# A nanobody against the helical face of DhaS

The binder covered a largely helical surface of DhaS, the dihydroxyacetone kinase transcriptional activator from Bacillota, where acidic and basic side chains lay among aromatic and aliphatic ones. All structures and binding effects described here were predicted by computation rather than measured.

Target sequence: MSSSQITKKVLGDALKELMRSKPLNKISIQNIVDECGLNRQTFYYHFHDIYDLLGWIYEKEAVEKIAQYKSYKHWTEGFYHVFKYIEDNKSFCMNTLNSLGREHLDNYLYSVTYDLVLGVVYELSNNMKVKEEHKKFIANFYTLAFIGLIIQWMKNGMKEDPKIIIEDLSELIEGNFIKALQKYENEDDSQ

Starting nanobody: QVQLVETGGGLVQPGGSLKLSCAASGSTRGINLMGWYRQAPGKQRELVATMGLFGYPYSEDSVKGRFTISRDNAKNTVYLQMNSLKPEDTAVYYCNAERNFGGIESYWGQGTQVTVSS

Co-folded model of the target and the binder:
Amino acid sequence: MSSSQITKKVLGDALKELMRSKPLNKISIQNIVDECGLNRQTFYYHFHDIYDLLGWIYEKEAVEKIAQYKSYKHWTEGFYHVFKYIEDNKSFCMNTLNSLGREHLDNYLYSVTYDLVLGVVYELSNNMKVKEEHKKFIANFYTLAFIGLIIQWMKNGMKEDPKIIIEDLSELIEGNFIKALQKYENEDDSQ
Amino acid sequence: QVQLVETGGGLVQPGGSLKLSCAASGSTRGINLMGWYRQAPGKQRELVATMGLFGYPYSEDSVKGRFTISRDNAKNTVYLQMNSLKPEDTAVYYCNAERNFGGIESYWGQGTQVTVSS
Repeated sequence: MSSSQITKKVLGDALKELMRSKPLNKISIQNIVDECGLNRQTFYYHFHDIYDLLGWIYEKEAVEKIAQYKSYKHWTEGFYHVFKYIEDNKSFCMNTLNSLGREHLDNYLYSVTYDLVLGVVYELSNNMKVKEEHKKFIANFYTLAFIGLIIQWMKNGMKEDPKIIIEDLSELIEGNFIKALQKYENEDDSQ
Repeated sequence: QVQLVETGGGLVQPGGSLKLSCAASGSTRGINLMGWYRQAPGKQRELVATMGLFGYPYSEDSVKGRFTISRDNAKNTVYLQMNSLKPEDTAVYYCNAERNFGGIESYWGQGTQVTVSS
């Protein structure tokens, strides 16, 4: 890890700690640098503002924590790890959700969910003649739907057990990925 | 705007190796999918390999075991290690990046020529 990456991580950890007890809109750059023993000039060397730092946290830290679970035999296992990350970082994620920085949480949820769903779509369509635009449409549809369920779960206080939510979703959409792909294969072949 | 710059193409003998690199610059926050497509003369552009921020790779069957995609998120750079190259791999290789929800914004490099010939 470079010296710059170490400094960014120190600033990020400070912001996350402050977000445990203060809304993001009440945190100043001075608060952050005081928390980690740096100065404002060091902050501005790396980031334009607090929201830039927030985006960096989601892009780097959250992706790294999810990437450690690389055994995706079933899409439901991958989605469980998304729920677990949010539960394990509840204060940070809820603070983000209720702030002007919400787009960074939204981008994180989309990126990890889309990666999982698109991977499943590619695996299932491996020997099918389906246009790339249709595979991506299927993946996008389910990604947006699943994000909606995750956001709803967060807004309800994360009270429901993620395993139960994921099991219900799995039963509801069982075989739907294959049916959607088969429909497009018939249409794309006849074209 | 996102700009993609490919490097690493060239002429190589059958069985040889090349490593393609593609660096993204500009407004790169939110890029979630990066990958490689190729287009051989007289054929349509086809997916070769892709990788998201989560790091789950996908490769087309014709290149599985020979090509390996990797990604350095800190540098916004995607790589394609191409081994055991065959004449059939001759094509222009294009870097692709997608941003925002569902690939609404798609960006393409100008391409790099890979030629596999005796």

Numbering runs sequentially along each chain, without an antibody scheme. All substitutions were in the binder.

In the starting model, CDR1 paired R29 with target D52 and E59. CDR2 set F54 against target I66, V112 and D115, while CDR3 laid F101 on target D106, Y110 and L144. Framework residues reached target Y122, E132 and K136.

## G52D + G102W

The G52D + G102W mutant looked like a large step backward in predicted binding. G52 in CDR2 had grazed target D115, and G102 in CDR3 had made no steady contact. The mutant could not be placed reliably, but an aspartate beside D115 may have been repelled.

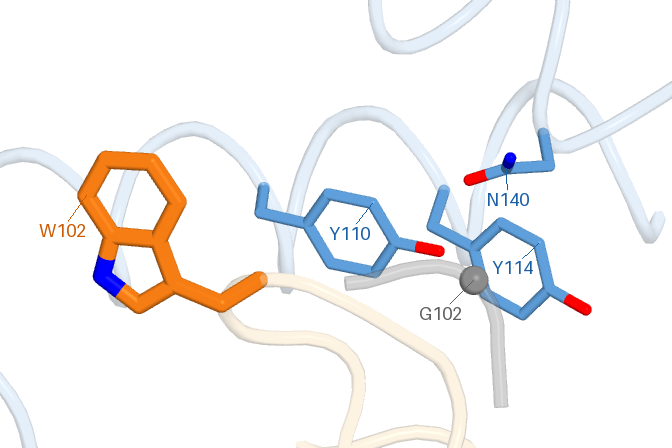
G102W laid onto the earlier pose near target Y110, Y114 and N140, with the old side chain gray, the new one orange and target residues blue. In every panel, a dashed line is a polar contact in that particular model; some don't hold up in repeat predictions, and the text doesn't count them.

## F54Y + N100S

Applied to the starting design, F54Y + N100S was predicted to disfavor binding. F54 had occupied a partly hydrophobic site, and N100 in CDR3 had only brushed target Y110. No dependable pose emerged, though burying a tyrosine hydroxyl could have been costly.

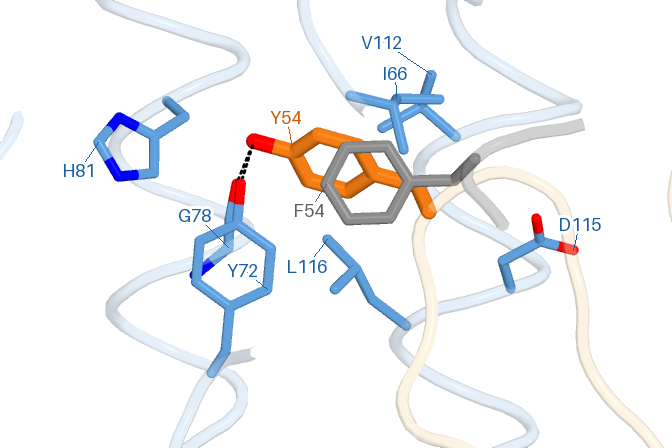
F54Y among target I66, Y72, V112, D115 and L116.

## L53S + F54L + R99K

L53S + F54L + R99K made the modelled binder hold the target much more tightly. L53 had scarcely met the target, whereas S53 hydrogen-bonded to target S111 and, through its backbone, to D115. L54 kept the phenylalanine's contacts and added target A67 and L116, suggesting that a branched, flexible side chain fitted better. Binder N32 also gained a hydrogen bond to S111, while position 99 still had no steady contact.

The individual contributions could not be separated, and all three substitutions were carried forward.

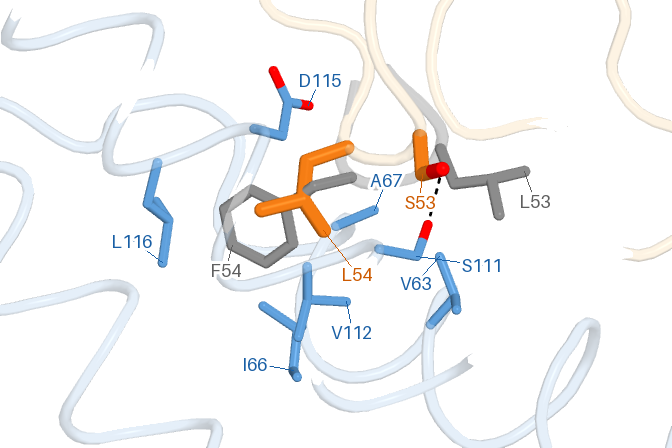
F54L and L53S beside target I66, A67, S111, V112, D115 and L116.

## L33F + Y56G

With L33F + Y56G, predicted binding dropped sharply from the best design so far. L33 in CDR1 had rested on target L118, and Y56 in CDR2 on target Y72. The mutant's position was uncertain; phenylalanine may have crowded the first site, while glycine left no side chain at the second.

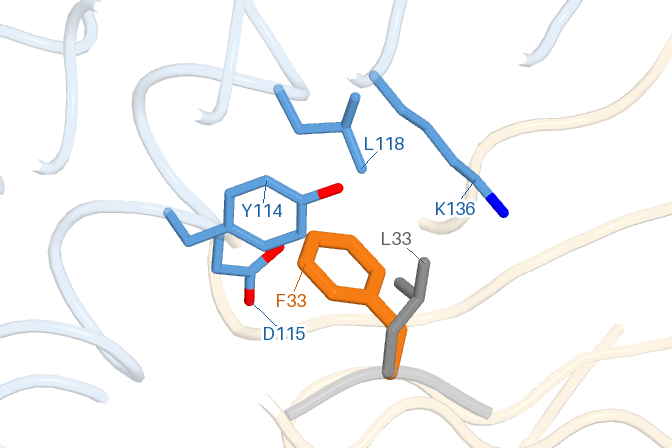
L33F laid onto the earlier pose near target Y114, D115, L118 and K136.

## G55S + G103E

The G55S + G103E mutant, modelled with the target, seemed a much weaker binder. Binder G55 had lightly touched target D115, and G103 target Y110. Without a reliable pose the cause stayed open, although glycine permits tight turns that other residues resist.

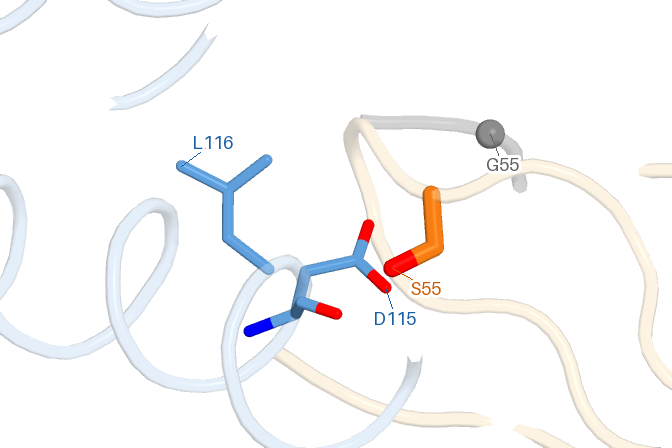
G55S laid onto the earlier pose near target D115 and L116.

## T50L + Y58S + N100W

On taking T50L + Y58S + N100W, the binder was expected to engage the target far less well. In CDR2, L50 met target Y122 more fully than threonine had, and S58 still touched it. W100 leaned on target Y110, which asparagine had only skimmed. These contacts did not explain the loss, though removing the ring at 58 may have mattered.

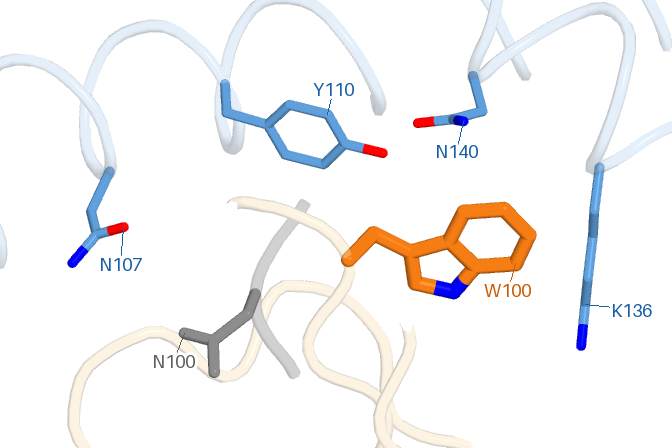
N100W near target N107, Y110, K136 and N140.

## L54W + E98Q

The L54W + E98Q mutant looked like a major setback for predicted binding. L54 had nestled among hydrophobic target residues, and E98 in CDR3 had formed a salt bridge with target K136. No trustworthy pose resulted. Tryptophan was plausibly too large, and neutral glutamine could not preserve the charge pair.

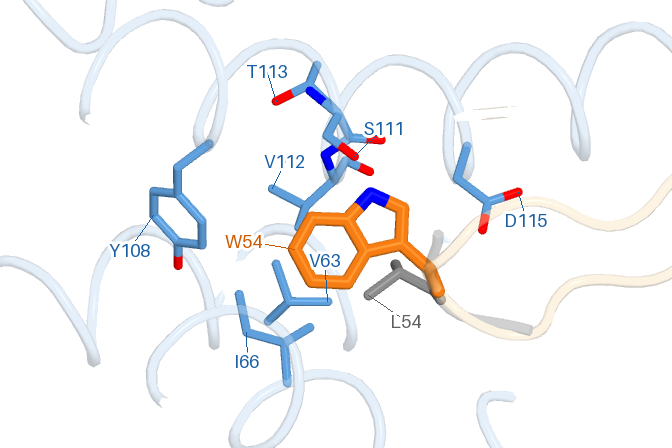
L54W laid onto the earlier pose among target V63, I66, V112 and D115.

## G55L + E98G + N100R

Applied to the best design so far, G55L + E98G + N100R strongly disfavored binding in the model. Binder G55 and N100 had made only glancing contacts, but E98 had paired with target K136. The complex was left unresolved; losing that carboxylate while adding a positive charge nearby may have hurt.

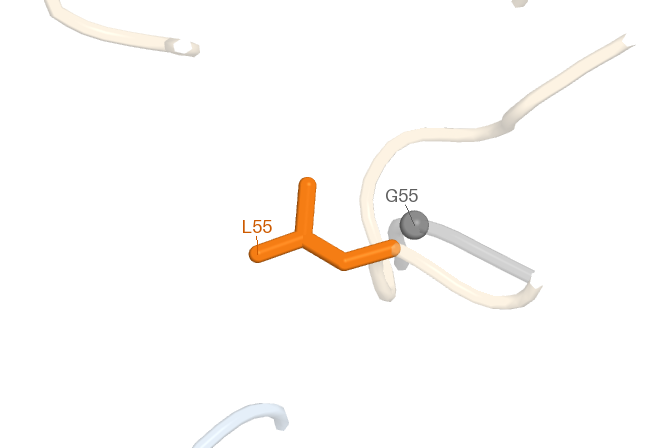
G55L, with no target residue close enough to be drawn.

## L54G + G102A

L54G + G102A was predicted to make the binder hold much less tightly. Glycine removed the side chain that had filled the site around target I66 and V112. The G102 backbone had hydrogen-bonded to target Y110 and N140, an arrangement that even a methyl group might disturb. No credible pose was available to test either idea.

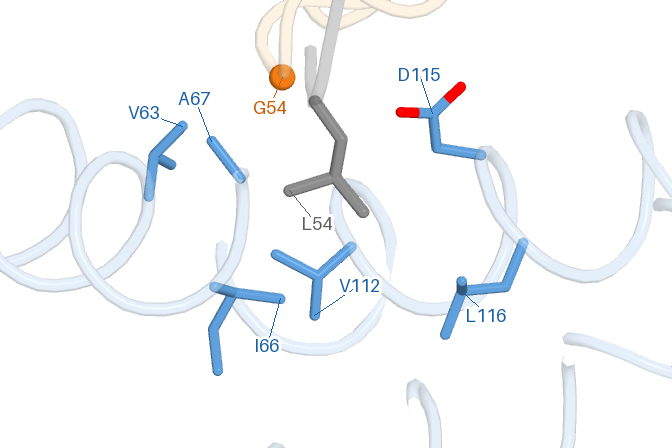
L54G beside target I66, A67, V112, D115 and L116.

## R29S + G52A + S53L + I104Q

With R29S + G52A + S53L + I104Q, computed binding fell steeply. Serine could not replace R29's salt bridges to target D52 and E59, and leucine lacked the hydroxyl that S53 had offered target S111. G52 had made little contact and I104 in CDR3 nothing steady. The mutant had no settled placement, so the lost polar partners were only likely causes.

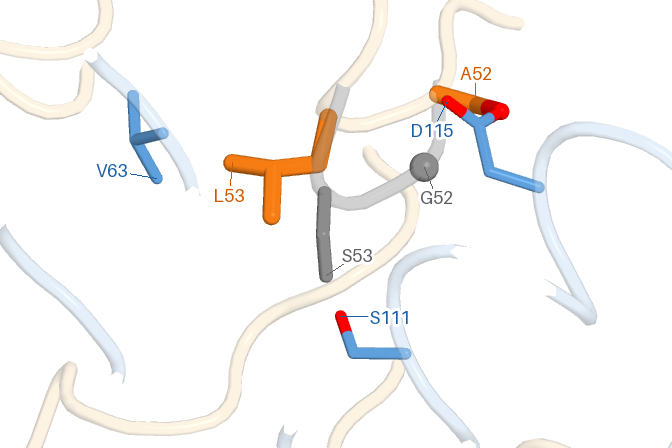
S53L and G52A near target V63, S111 and D115.

## S53R + G55N + Y58W

The modelled S53R + G55N + Y58W mutant appeared to bind far more weakly. R53 gave up serine's hydrogen bonds to target S111 and D115 for a salt bridge with target E59. N55 grazed target K70, W58 stayed on target Y122, and binder N100 settled against target Y110.

However, binder R29 lost target E59 and G55, and L54 lost target A67. The new arginine may simply have displaced an existing partner.

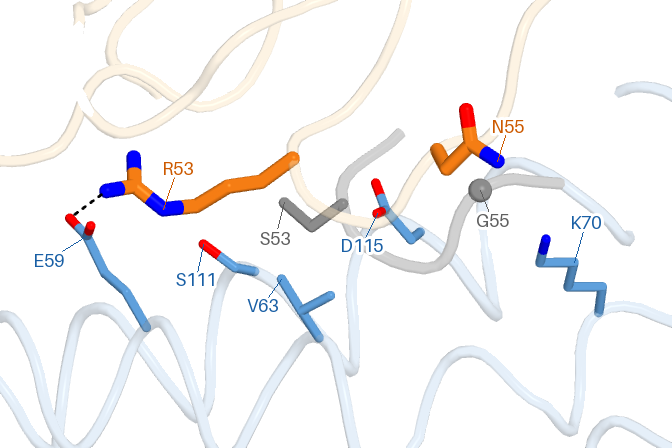
S53R and G55N near target E59, K70, S111 and D115.

## T50Y + L54R + Y58F + F101W

Given T50Y + L54R + Y58F + F101W, the binder's predicted engagement was severely impaired. T50 and Y58 had bordered target Y122, and F101 had lain on target Y110 and L144. The pose was unreliable, but a charge in L54's hydrophobic site was a plausible liability, as was extra bulk at 50 and 101.

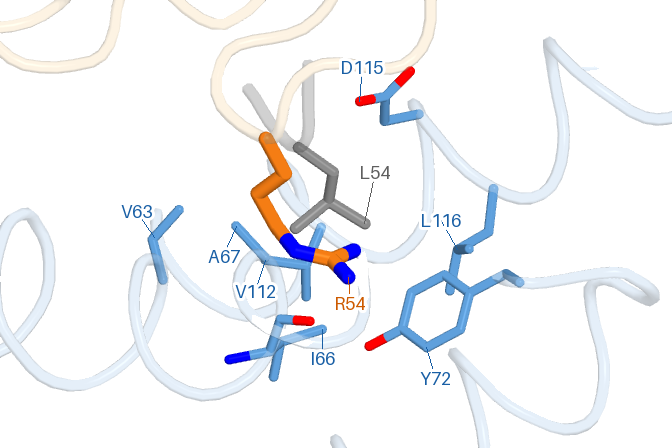
L54R laid onto the earlier pose among target I66, A67, V112, D115 and L116.

## G52R + L54V + Y56W + F101S

The G52R + L54V + Y56W + F101S mutant looked much poorer in the predictions, and could not be positioned with confidence. Valine shortened the side chain at 54, and serine removed the ring covering target Y110 and L144, probably leaving both sites underfilled. Arginine and tryptophan meanwhile added bulk where the old residues had met target D115 and Y72.

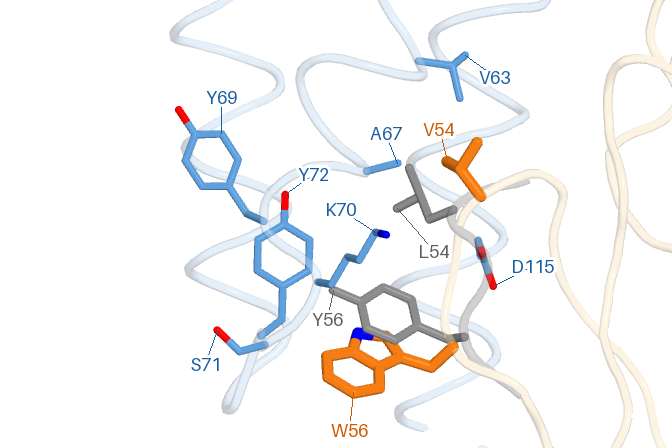
L54V and Y56W laid onto the earlier pose near target V63, A67, Y72 and D115.

## L33Y + S53K + L54Y + K99R

Applied to the best design so far, L33Y + S53K + L54Y + K99R was computed to disfavor binding heavily. Tyrosines replaced the leucines that had met target L118 and the I66 site, and lysine replaced the serine bonded to target S111. K99 had lacked a steady partner. Crowding was a reasonable guess, but no firm pose supported it.

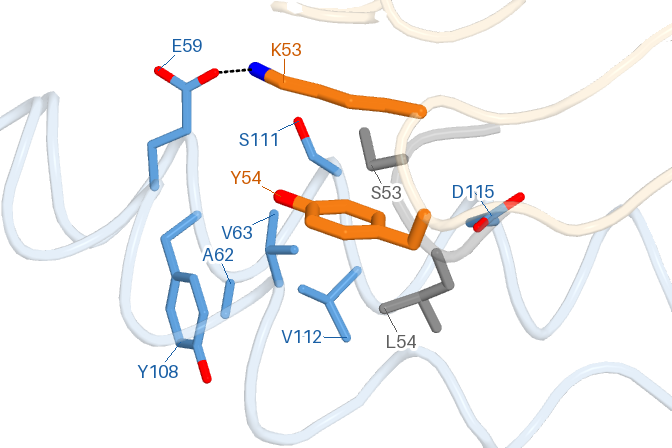
L54Y and S53K near target E59, V63, S111, V112 and D115.

## G30N + Y56N

G30N + Y56N made the binder hold more tightly in the model. In CDR1, N30 reached target N107, where glycine had made no steady contact. Position 56 left target Y72 and lay against target D115 instead. Small amides seemed to suit these polar neighbors, although either might have supplied the gain. Both were carried forward.

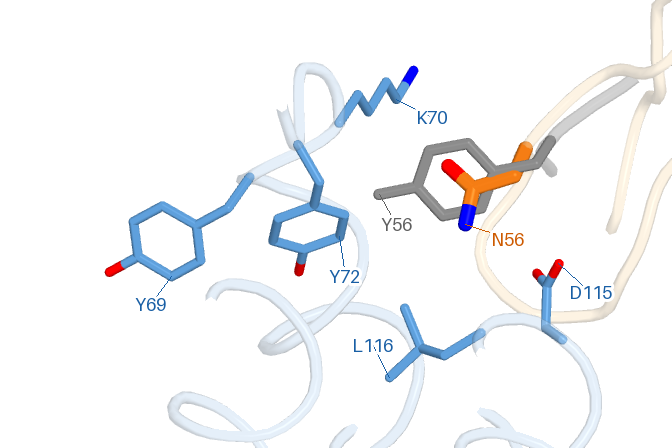
Y56N near target K70, Y72, D115 and L116.

## P57T + Y58F + N100G + F101Y

With P57T + Y58F + N100G + F101Y, predicted binding rose above the best design so far. Y101 kept target D106, Y110 and L144, added I147, and met N107 through a backbone hydrogen bond. F58 stayed on target Y122, G100 made only light contact, and position 57 in CDR2 still had no steady partner.

Binder S53 gained a hydrogen bond to the target S111 backbone, and the G103 backbone bonded to target Y110. Glycine at 100 may have helped CDR3 settle, but no substitution was tested alone. All four were carried forward.

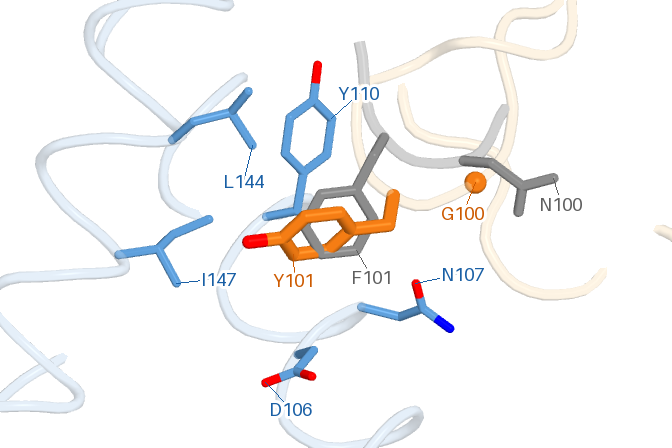
F101Y and N100G beside target D106, N107, Y110, L144 and I147.

## L33D + T50V

The L33D + T50V mutant, modelled in complex, seemed a far weaker binder. D33 only skimmed target Y114 and L118, losing leucine's close fit, and the binder G55 backbone lost its hydrogen bond to target D115. V50 met target Y122 more fully, while binder Y37 and F58 gained target E132 and N126, respectively. Those additions apparently could not offset a charge on a hydrophobic patch.

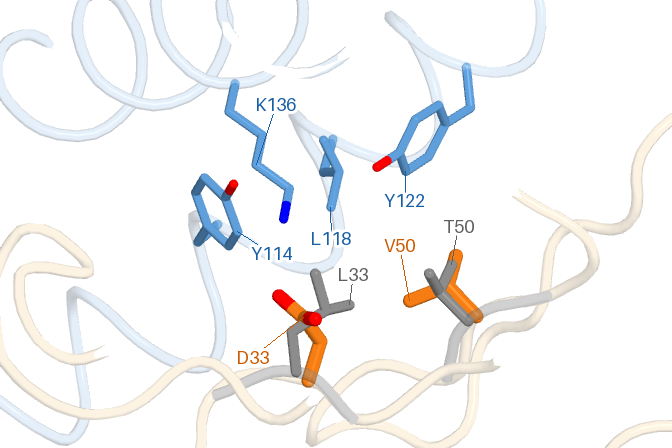
L33D and T50V near target Y114, L118, Y122 and K136.

## What the target wants from a binder

The best design overall combined G30N + L53S + F54L + Y56N + P57T + Y58F + R99K + N100G + F101Y. It was predicted to bind far better than the start, with a confidently modelled interface.

Final nanobody: QVQLVETGGGLVQPGGSLKLSCAASGSTRNINLMGWYRQAPGKQRELVATMGSLGNTFSEDSVKGRFTISRDNAKNTVYLQMNSLKPEDTAVYYCNAEKGYGGIESYWGQGTQVTVSS

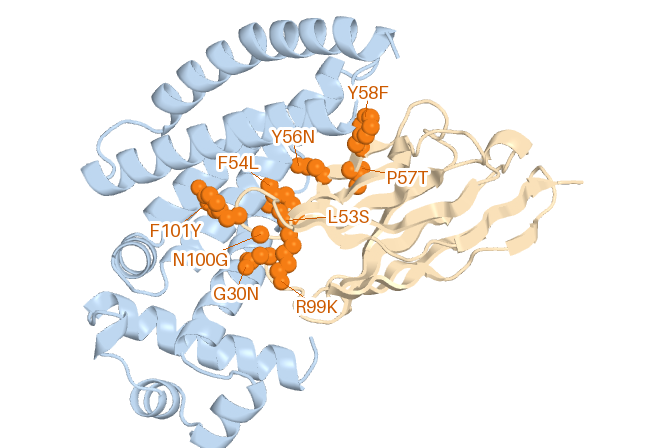
The final complex, with the target pale blue, the binder pale orange and side chains that differ from the start as orange spheres.

The predictions favored leucine at binder position 54, among target I66, A67, V112 and L116, flanked by small polar residues. S53 bonded to target S111, while N56 and the backbone of 53 to 55 bonded to target D115. In CDR1, N30 and N32 met target N107 and S111.

Elsewhere they favored leucine at 33 against target L118, a phenyl ring at 58 against target Y122, and tyrosine at 101 across target Y110, L144 and I147. Complementary charges completed the interface, with R29 facing target D52 and E59, and E98 facing target K136.

The predictions argued against replacing the binder's glycines at 52, 55, 102 and 103, putting long side chains at 53, exchanging either leucine for a ring or a charge, shrinking L54, or removing the salt bridges. Because substitutions always came in groups, these preferences remained inferences about each position.